Designing an antibody Fv against an ABM domain-containing protein

The surface this antibody Fv covers is a helix, the strands beside it and a nearby loop on an ABM domain-containing protein from Rhodobacterales. It offers a mixture of charged, polar and hydrophobic side chains. All structures here are modelled, so every effect on binding is a prediction rather than a measurement.

Target sequence: MGIARIRMIDFFNAEDSHAFEKEYVKIAGSLLPLATNLIMTRTSDESLLHIAIYNNEQDADASLAPIQKFMSEYQKLFKDTMYLHGPVSLNHVKLDEG

Starting design: VH: QVQLQESGPGLVKPSETLSLTCTVSGGFLSNENHSWGWIRQPPGKGLEWIGSIDYTGSTYYNPSLKSRVTISVDTSKNQFSLKMNSMTAADTAVYYCARSLVLIDPETGEITGAGVNYWGQGTLVTVSS VL: QSALTQPPSVSGAPGQRVAISCTGSSAFNFDDEDVHWYQQLPRTAPKLLIYGDKRGSSGVPDRFSGSQSGTSASLVITGLQPEDEADYFCQSYDISLSAIVFGTGTKVTVL

Modelled complex:
């Protein structure tokens, strides 16, 4: 199993959080090409939680500079951030049984 | 929720070295949007920033203090520390550890702004013979 | 050396408006650099009150507001309350020195 990098961003207002979300969705795949999974969920009008999964710590570490550069372009919008990381103990993707 | 807890001696003799530790719970020291630092306040006086350490381990010091200050981190204990040499009575103050939200220049990676969004409770350090 | 200067004290009656100025030395340009404000109640640690022009936490009443331009910043308290009696500090960042700089502090007295 891989490594997860988890970020929560609290914004000063809803308008900015939605603008950030819209821009990130456009570029996420090209920004973090080493990630095997990119998940972002809206936890409120003013907050987002993001999970990036990598095969190993080397790929996760190589991805810090690109995400840091992107985050810094929007940093005046952030009221606070949280960062957690750790090994992935379960990543179960179920297919539709159509 | 992040909590900051100062620990260390409350009494230091003149010319000796002050050593304080801040224990961080509820968060990791390796957040690119944070820096960790020390601020002091002499009794009845204002706030003076001593120095900070960022997520890369780079340190920044108040120019008036930098010749006698060292800030370091111990990631295994999730702690950061202050050492201040050659203490005098003028150094008697409440010492706070603190976390700042930082702004970074997207092109250079350098810090361009900081605001202190979490403070420890503070610990009084008295310099007396 | 960069400096942020505040009046030593201001006072007002309950319900009144008070303003606290913060004047930066020529090292500062508040059109580009944010000014933050801290409230310190007696015998407690400071807390972030205003972050630039935004309230720093959900518990900060809307009667507190900040503004800044050029080398001047101001914290305004409308509808002054007895619990607002505290010390207030402005703060900014000196990029050339990589330094956090606090203002000299202002004691607000509620009459």
């Amino acid at each position: 199993m891989g490594i997860a990098r988890i970020r929560m961003i609290d914004f000063f207002n809803a308008e900015d959080s939605h603008a950030f979300e819209k821009e990130y969705v456009k570029i996420a795949g090209s920004l973090l090409p080493l990630a095997t999974n990119l998940i972002m969920t809206r936890t409120s009008d003013e907050s987002l939680l993001h999970i990036a999964i990598y095969n190993n710590e080397q790929d996760a570490d190589a991805s810090l500079a690109p995400i840091q550069k992107f985050m810094s372009e929007y940093q005046k919008l952030f009221k606070d951030t949280m960062y957690l990381h750790g090994p992935v103990s379960l990543n179960h993707v179920k297919l539709d049984e159509g | 929720q992040v909590q900051l807890q100062e620990s260390g001696p409350g009494l230091v003799k003149p010319s000796e070295t002050l050593s304080l530790t801040c224990t961080v719970s509820g968060g990791f020291l390796s957040n690119e949007n944070h820096s960790w630092g020390w601020i002091r306040q002499p009794p009845g006086k204002g706030l003076e920033w001593i120095g900070s350490i960022d997520y890369t381990g780079s340190t920044y010091y108040n120019p008036s203090l930098k010749s006698r200050v060292t800030i370091s981190v111990d990631t295994s204990k999730n702690q950061f520390s202050l050492k201040m040499n050659s203490m005098t009575a003028a150094d008697t103050a409440v010492y706070y550890c603190a976390r700042s939200l930082v702004l970074i220049d997207p092109e250079t990676g350098e810090i361009t702004g900081a605001g202190v969004n979490y403070w420890g409770q503070g610990t009084l350090v008295t310099v007396s013979s | 050396q960069s400096a942020l200067t505040q009046p030593p004290s201001v006072s007002g009656a309950p319900g009144q408006r008070v303003a606290i100025s913060c004047t930066g030395s020529s090292a500062f340009n508040f059109d580009d650099e944010d000014v933050h404000w801290y409230q310190q109640l007696p015998r407690t640690a400071p807390k972030l009150l205003i972050y630039g022009d935004k309230r720093g936490s959900s518990g900060v009443p809307d009667r507190f507001s900040g503004s800044q331009s050029g080398t001047s910043a101001s914290l305004v308290i409308t509808g002054l309350q007895p619990e607002d009696e505290a010390d207030y500090f402005c703060q900014s960042y000196d990029i050339s020195l990589s330094a956090i700089v606090f203002g000299t502090g202002t004691k607000v007295t509620v009459l």

Binder residues carry H: for the heavy chain or L: for the light chain, and target residues have no prefix. Numbering is sequential along each chain.

1. Q: What does H:His34→Phe, in CDR-H1, do to the starting design? A: Computed binding goes down sharply. The histidine forms a hydrogen bond with the target's Asp80. Phenylalanine keeps a flat ring but has no ring nitrogen to make that bond, which may be the trouble. The variant cannot be placed on the target with confidence, however, so its new contacts are unknown. The edit is dropped.

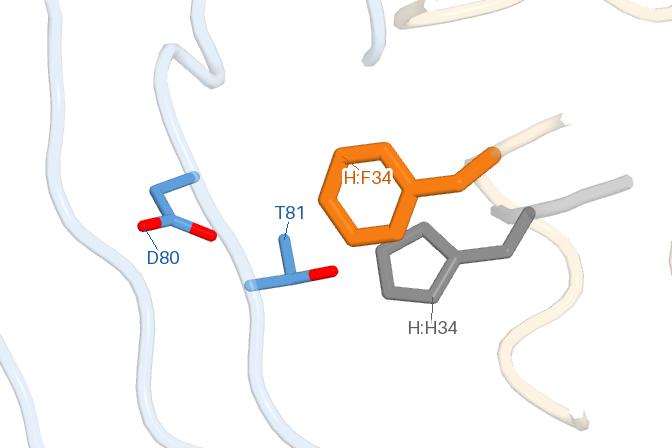
H:His34→Phe beside Asp80 and Thr81, with the old side chain in gray, the new one in orange and target residues in blue. Dashes in these pictures mark polar contacts in a single prediction; the text goes by what most predictions agree on, which may be fewer bonds.

2. Q: How does L:Ile95→Ser, in CDR-L3, fare? A: Predicted binding is essentially unchanged. Neither side chain keeps up any contact with the target, which probably explains why a hydrophobic residue can give way to a small polar one with so little effect. The starting design stays.

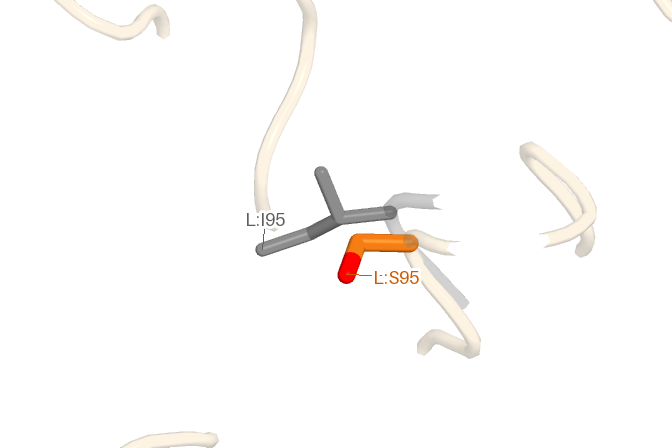
L:Ile95→Ser, with no target residue near enough to draw.

3. Q: What happens when L:Asp32→Ser removes a negative charge from CDR-L1? A: Computed binding holds about level. Aspartate only grazes Lys76, and so does serine, so the charge seems to contribute little. Elsewhere, H:Leu101 comes to rest against Lys79 while H:Asn31 loses its packing with Tyr83. The edit is not kept.

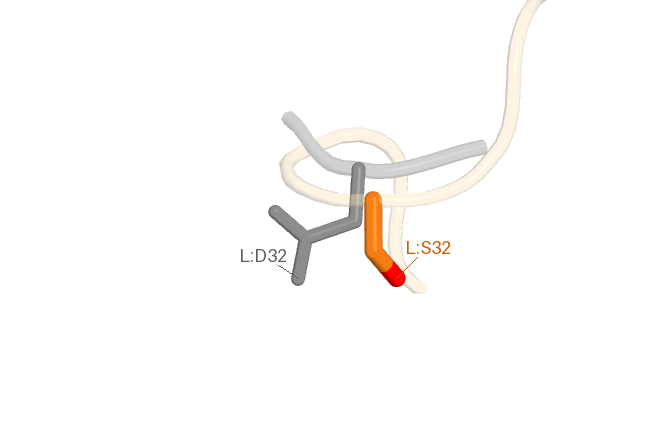
L:Asp32→Ser, with no target residue within drawing range.

4. Q: And if L:Gly56→Ala adds a methyl group to CDR-L2? A: Predicted binding is improved. Glycine has no lasting contact with the target, whereas alanine brushes Phe12 and Lys79. The methyl group may fill a little space at the rim of the interface, or alanine may steady a backbone that glycine leaves flexible. Such faint contacts cannot settle the cause. The edit is carried forward into the best design so far.

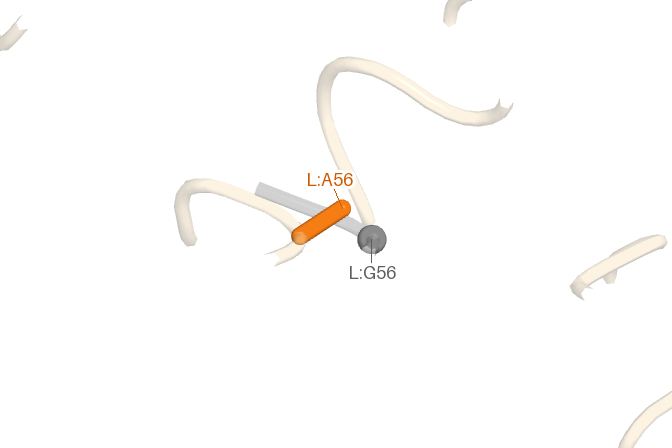
L:Gly56→Ala, with no target residue close enough to appear.

5. Q: What follows from H:Glu32→Asn in CDR-H1? A: Computed binding goes down relative to the best design so far. Glutamate forms a salt bridge with Arg7, on a target strand. Asparagine is shorter and neutral, and it only skims Arg7 and Gln68. The likely cost is the lost charge pair, and the glutamate stays.

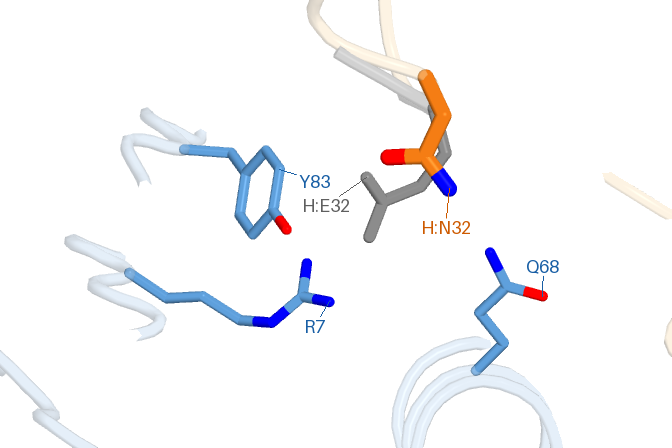
H:Glu32→Asn with the target's Arg7, Gln68 and Tyr83.

6. Q: How does the design respond to H:Arg99→Ser in CDR-H3? A: Predicted binding is reduced. The long, positive arginine makes a salt bridge with Asp80, while serine has no stable contact with the target. Serine appears to lack both the reach and the charge that suit this carboxylate, and the edit is set aside.

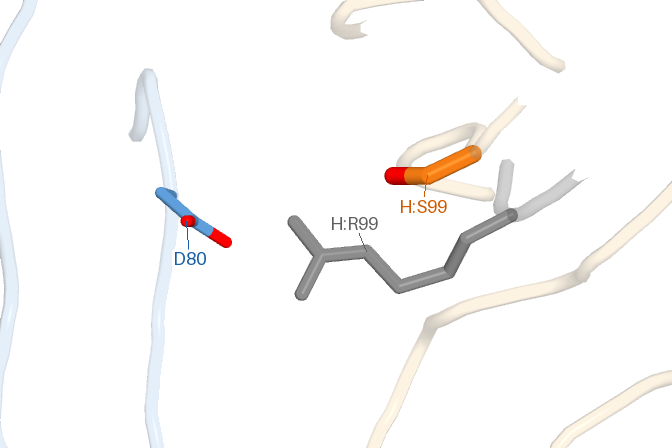
H:Arg99→Ser with the target's Asp80.

7. Q: What about H:Leu103→Thr, in the same loop? A: This step lowers computed binding. Leucine lies against Gln75 and Lys76 on the target helix, and threonine keeps only the Gln75 contact. Glutamine and lysine have polar tips, but their carbon stems offer a surface for hydrophobic packing, which the longer leucine probably covers better. Leucine is retained.

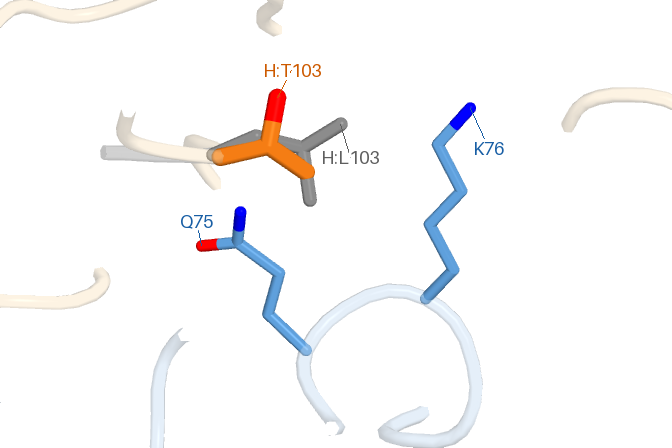
H:Leu103→Thr beside the target's Gln75 and Lys76.

8. Q: Where does L:Lys54→Val, in CDR-L2, take the design? A: Predicted binding is reduced. Lysine packs against Phe12 in a target loop, but valine does too, so the contacts do not explain the result. A long, flexible chain might fit along the ring better than a short, branched one, though that is conjecture. The lysine stays.

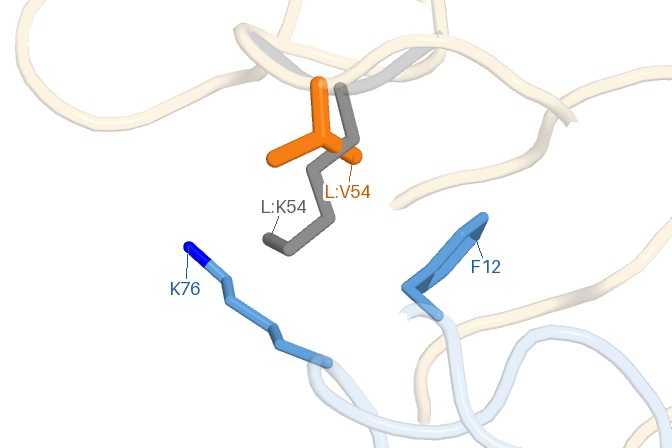
L:Lys54→Val with the target's Phe12 and Lys76.

9. Q: What is the effect of L:Tyr51→Ser, a framework edit? A: Computed binding goes down. Tyrosine rests against Phe12, whereas serine makes no steady contact with the target. H:Leu101 picks up packing against Asp80, apparently too little to make up for the missing aromatic ring. A framework residue can be part of the binding surface, and this tyrosine is kept.

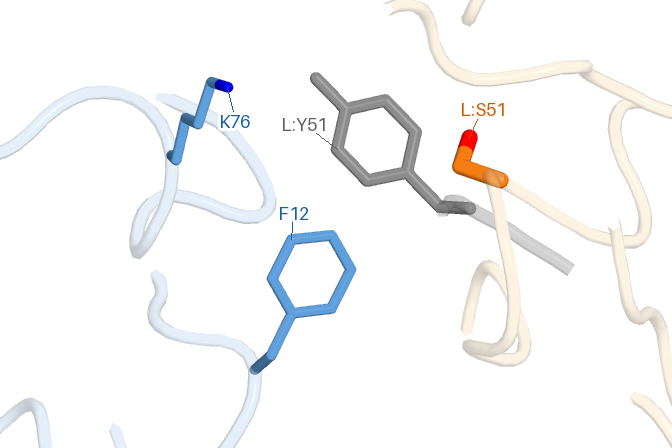
L:Tyr51→Ser with the target's Phe12 and Lys76.

10. Q: Suppose H:Asn31→Thr exchanges one small polar residue for another in CDR-H1: what then? A: The exchange reduces predicted binding. Asparagine hydrogen-bonds to the backbone and side chain of Thr81. Threonine instead packs against Met82 and Tyr83, further along the strand. Its hydroxyl presumably cannot reproduce the reach and geometry of the amide, which both donates and accepts hydrogen bonds. The edit is dropped.

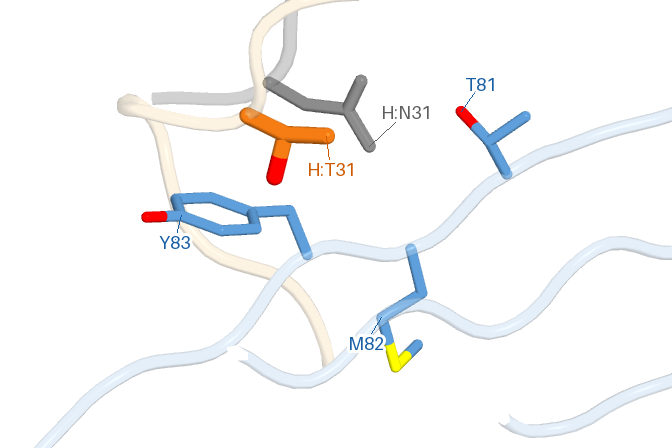
H:Asn31→Thr beside the target's Thr81, Met82 and Tyr83.

11. Q: What comes of H:Asn33→Phe, also in CDR-H1? A: Computed binding goes up. Asparagine hydrogen-bonds to Thr81 and packs against it. Phenylalanine gives that up and lies against Met71, Ser72 and Gln75 on the helix, while H:Pro106 gains packing with Glu73. Covering this patch, including the hydrophobic methionine, with a large ring seems to be worth more than the lost hydrogen bond. The edit joins L:Gly56→Ala in the best design so far.

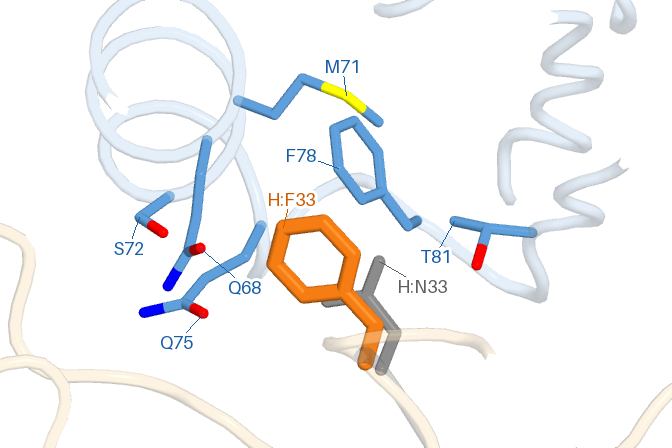
H:Asn33→Phe among the target's Gln68, Met71, Ser72, Gln75, Phe78 and Thr81.

12. Q: How does H:Phe33→Pro fare at that same position? A: Predicted binding is greatly reduced. The ring's contacts with Met71, Ser72 and Gln75 disappear, and proline only just reaches Thr81. Its neighbours suffer too: H:Asn31 loses its hydrogen bonds to Thr81, and H:His34 loses its bond to Asp80. Proline restricts the backbone and lacks an amide hydrogen, so it probably reshapes the loop and pulls these side chains out of position. Phenylalanine stays.

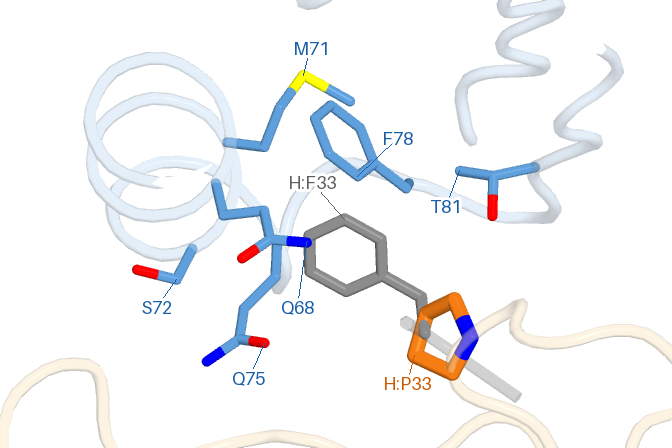
H:Phe33→Pro among the target's Gln68, Met71, Ser72, Gln75, Phe78 and Thr81.

13. Q: What does H:Asn31→Val do in CDR-H1? A: Computed binding goes down. Asparagine's hydrogen bonds to Thr81 and its packing with Tyr83 give way to glancing contacts with Thr81 and Met82. Elsewhere, H:Glu32 gains a hydrogen bond to Gln68, H:Phe33 packs against that same residue, and H:Tyr118 hydrogen-bonds to Asp80, while H:Pro106 loses its packing with Ser72. Threonine and valine both lack the amide and both lose the bonds to Thr81, which suggests that those bonds matter, although their shared branching near the backbone could also contribute. Asparagine is retained.

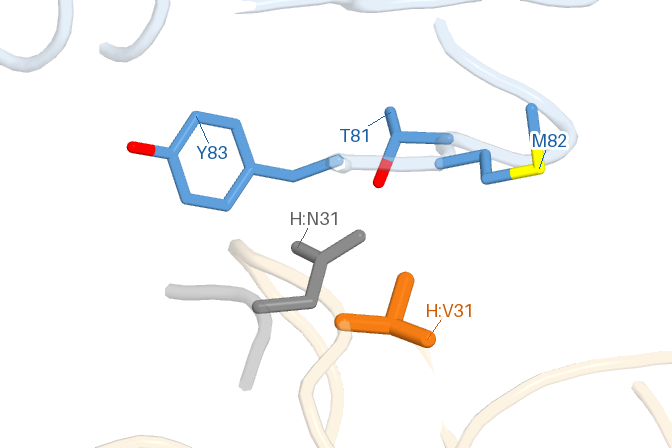
H:Asn31→Val beside the target's Thr81, Met82 and Tyr83.

14. Q: What happens when L:Asp34→Lys reverses a charge in CDR-L1? A: The reversal reduces predicted binding. Aspartate makes only marginal contact with Lys76, and the new lysine has no persistent contact with the target. So small a change in contact explains little, but charges act at a distance, and attraction to Lys76 may have turned into repulsion. The edit is not kept.

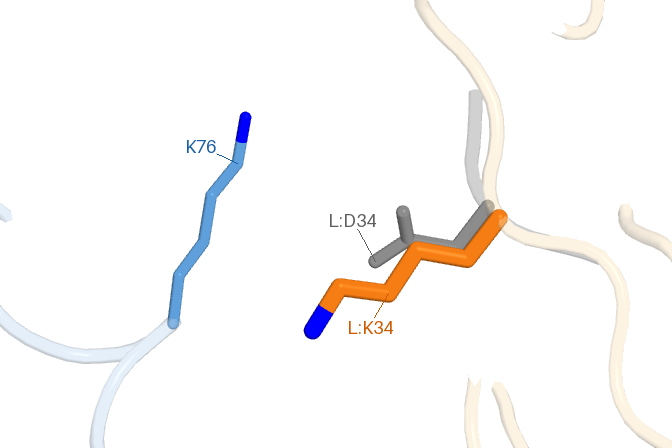
L:Asp34→Lys with the target's Lys76.

15. Q: How does the design take H:Phe28→Ser in CDR-H1? A: Computed binding stays about the same. Phenylalanine sits against Leu84, while serine merely brushes Tyr83. The ring's packing seems to add little here, a reminder that a contact in a model need not be an important one. The best design so far keeps its phenylalanine.

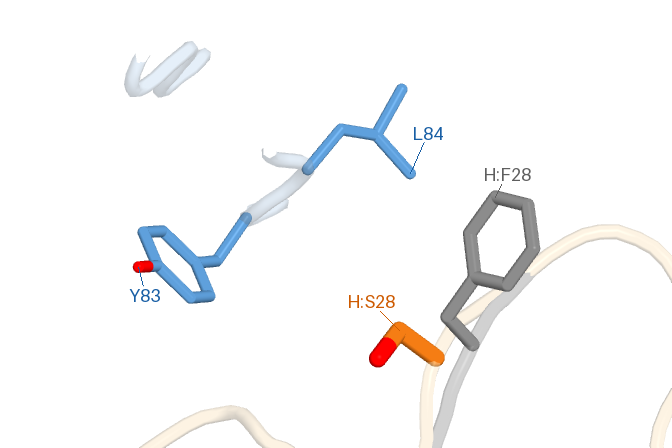
H:Phe28→Ser beside the target's Tyr83 and Leu84.

The best design overall carries L:Gly56→Ala from step 4 and H:Asn33→Phe from step 11. Its predicted binding is greatly improved over the start, and confidence in its modelled interface is moderate.

Final design: VH: QVQLQESGPGLVKPSETLSLTCTVSGGFLSNEFHSWGWIRQPPGKGLEWIGSIDYTGSTYYNPSLKSRVTISVDTSKNQFSLKMNSMTAADTAVYYCARSLVLIDPETGEITGAGVNYWGQGTLVTVSS VL: QSALTQPPSVSGAPGQRVAISCTGSSAFNFDDEDVHWYQQLPRTAPKLLIYGDKRASSGVPDRFSGSQSGTSASLVITGLQPEDEADYFCQSYDISLSAIVFGTGTKVTVL

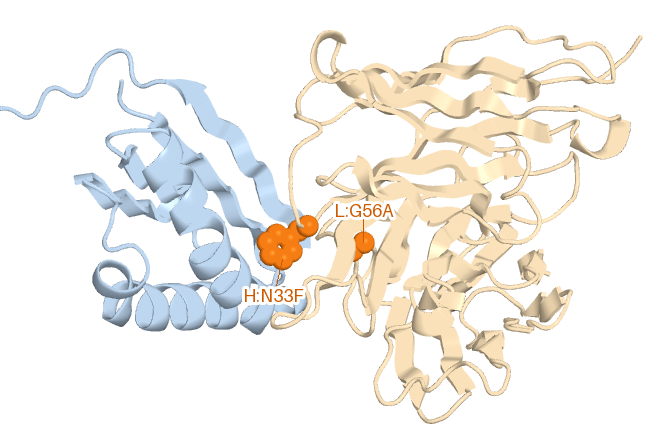
The whole final complex, with the target in pale blue, the binder in pale orange and the side chains that differ from the start as orange spheres.

So what does this target want from a binder? Along its strands, the predictions favor well-matched polar partners: an amide at H:Asn31 for Thr81, a negative charge at H:Glu32 for Arg7, and the hydrogen-bonding H:His34 and positive H:Arg99 for Asp80.

On the helix they favor sizeable hydrophobic side chains, with H:Phe33 over Met71, Ser72 and Gln75, and H:Leu103 against Gln75 and Lys76. The final model also shows H:Tyr55 hydrogen-bonding to Gln68, the backbone of H:Ile104 bonding to Gln75, H:Pro106 resting on Ser72 and Glu73, and H:Glu107 pairing with Lys69, though no edit tests these. Around Phe12, the favored residues are the aromatic L:Tyr51, the long L:Lys54 and the small L:Ala56.

Serine is tolerated in place of H:Phe28, L:Asp32 or L:Ile95, with no predicted gain. The predictions argue against shortening the side chains that carry the interface, breaking the salt bridges to Arg7 and Asp80, or putting lysine in place of L:Asp34. They argue most strongly against disturbing CDR-H1 with phenylalanine in place of H:His34 or proline in place of H:Phe33.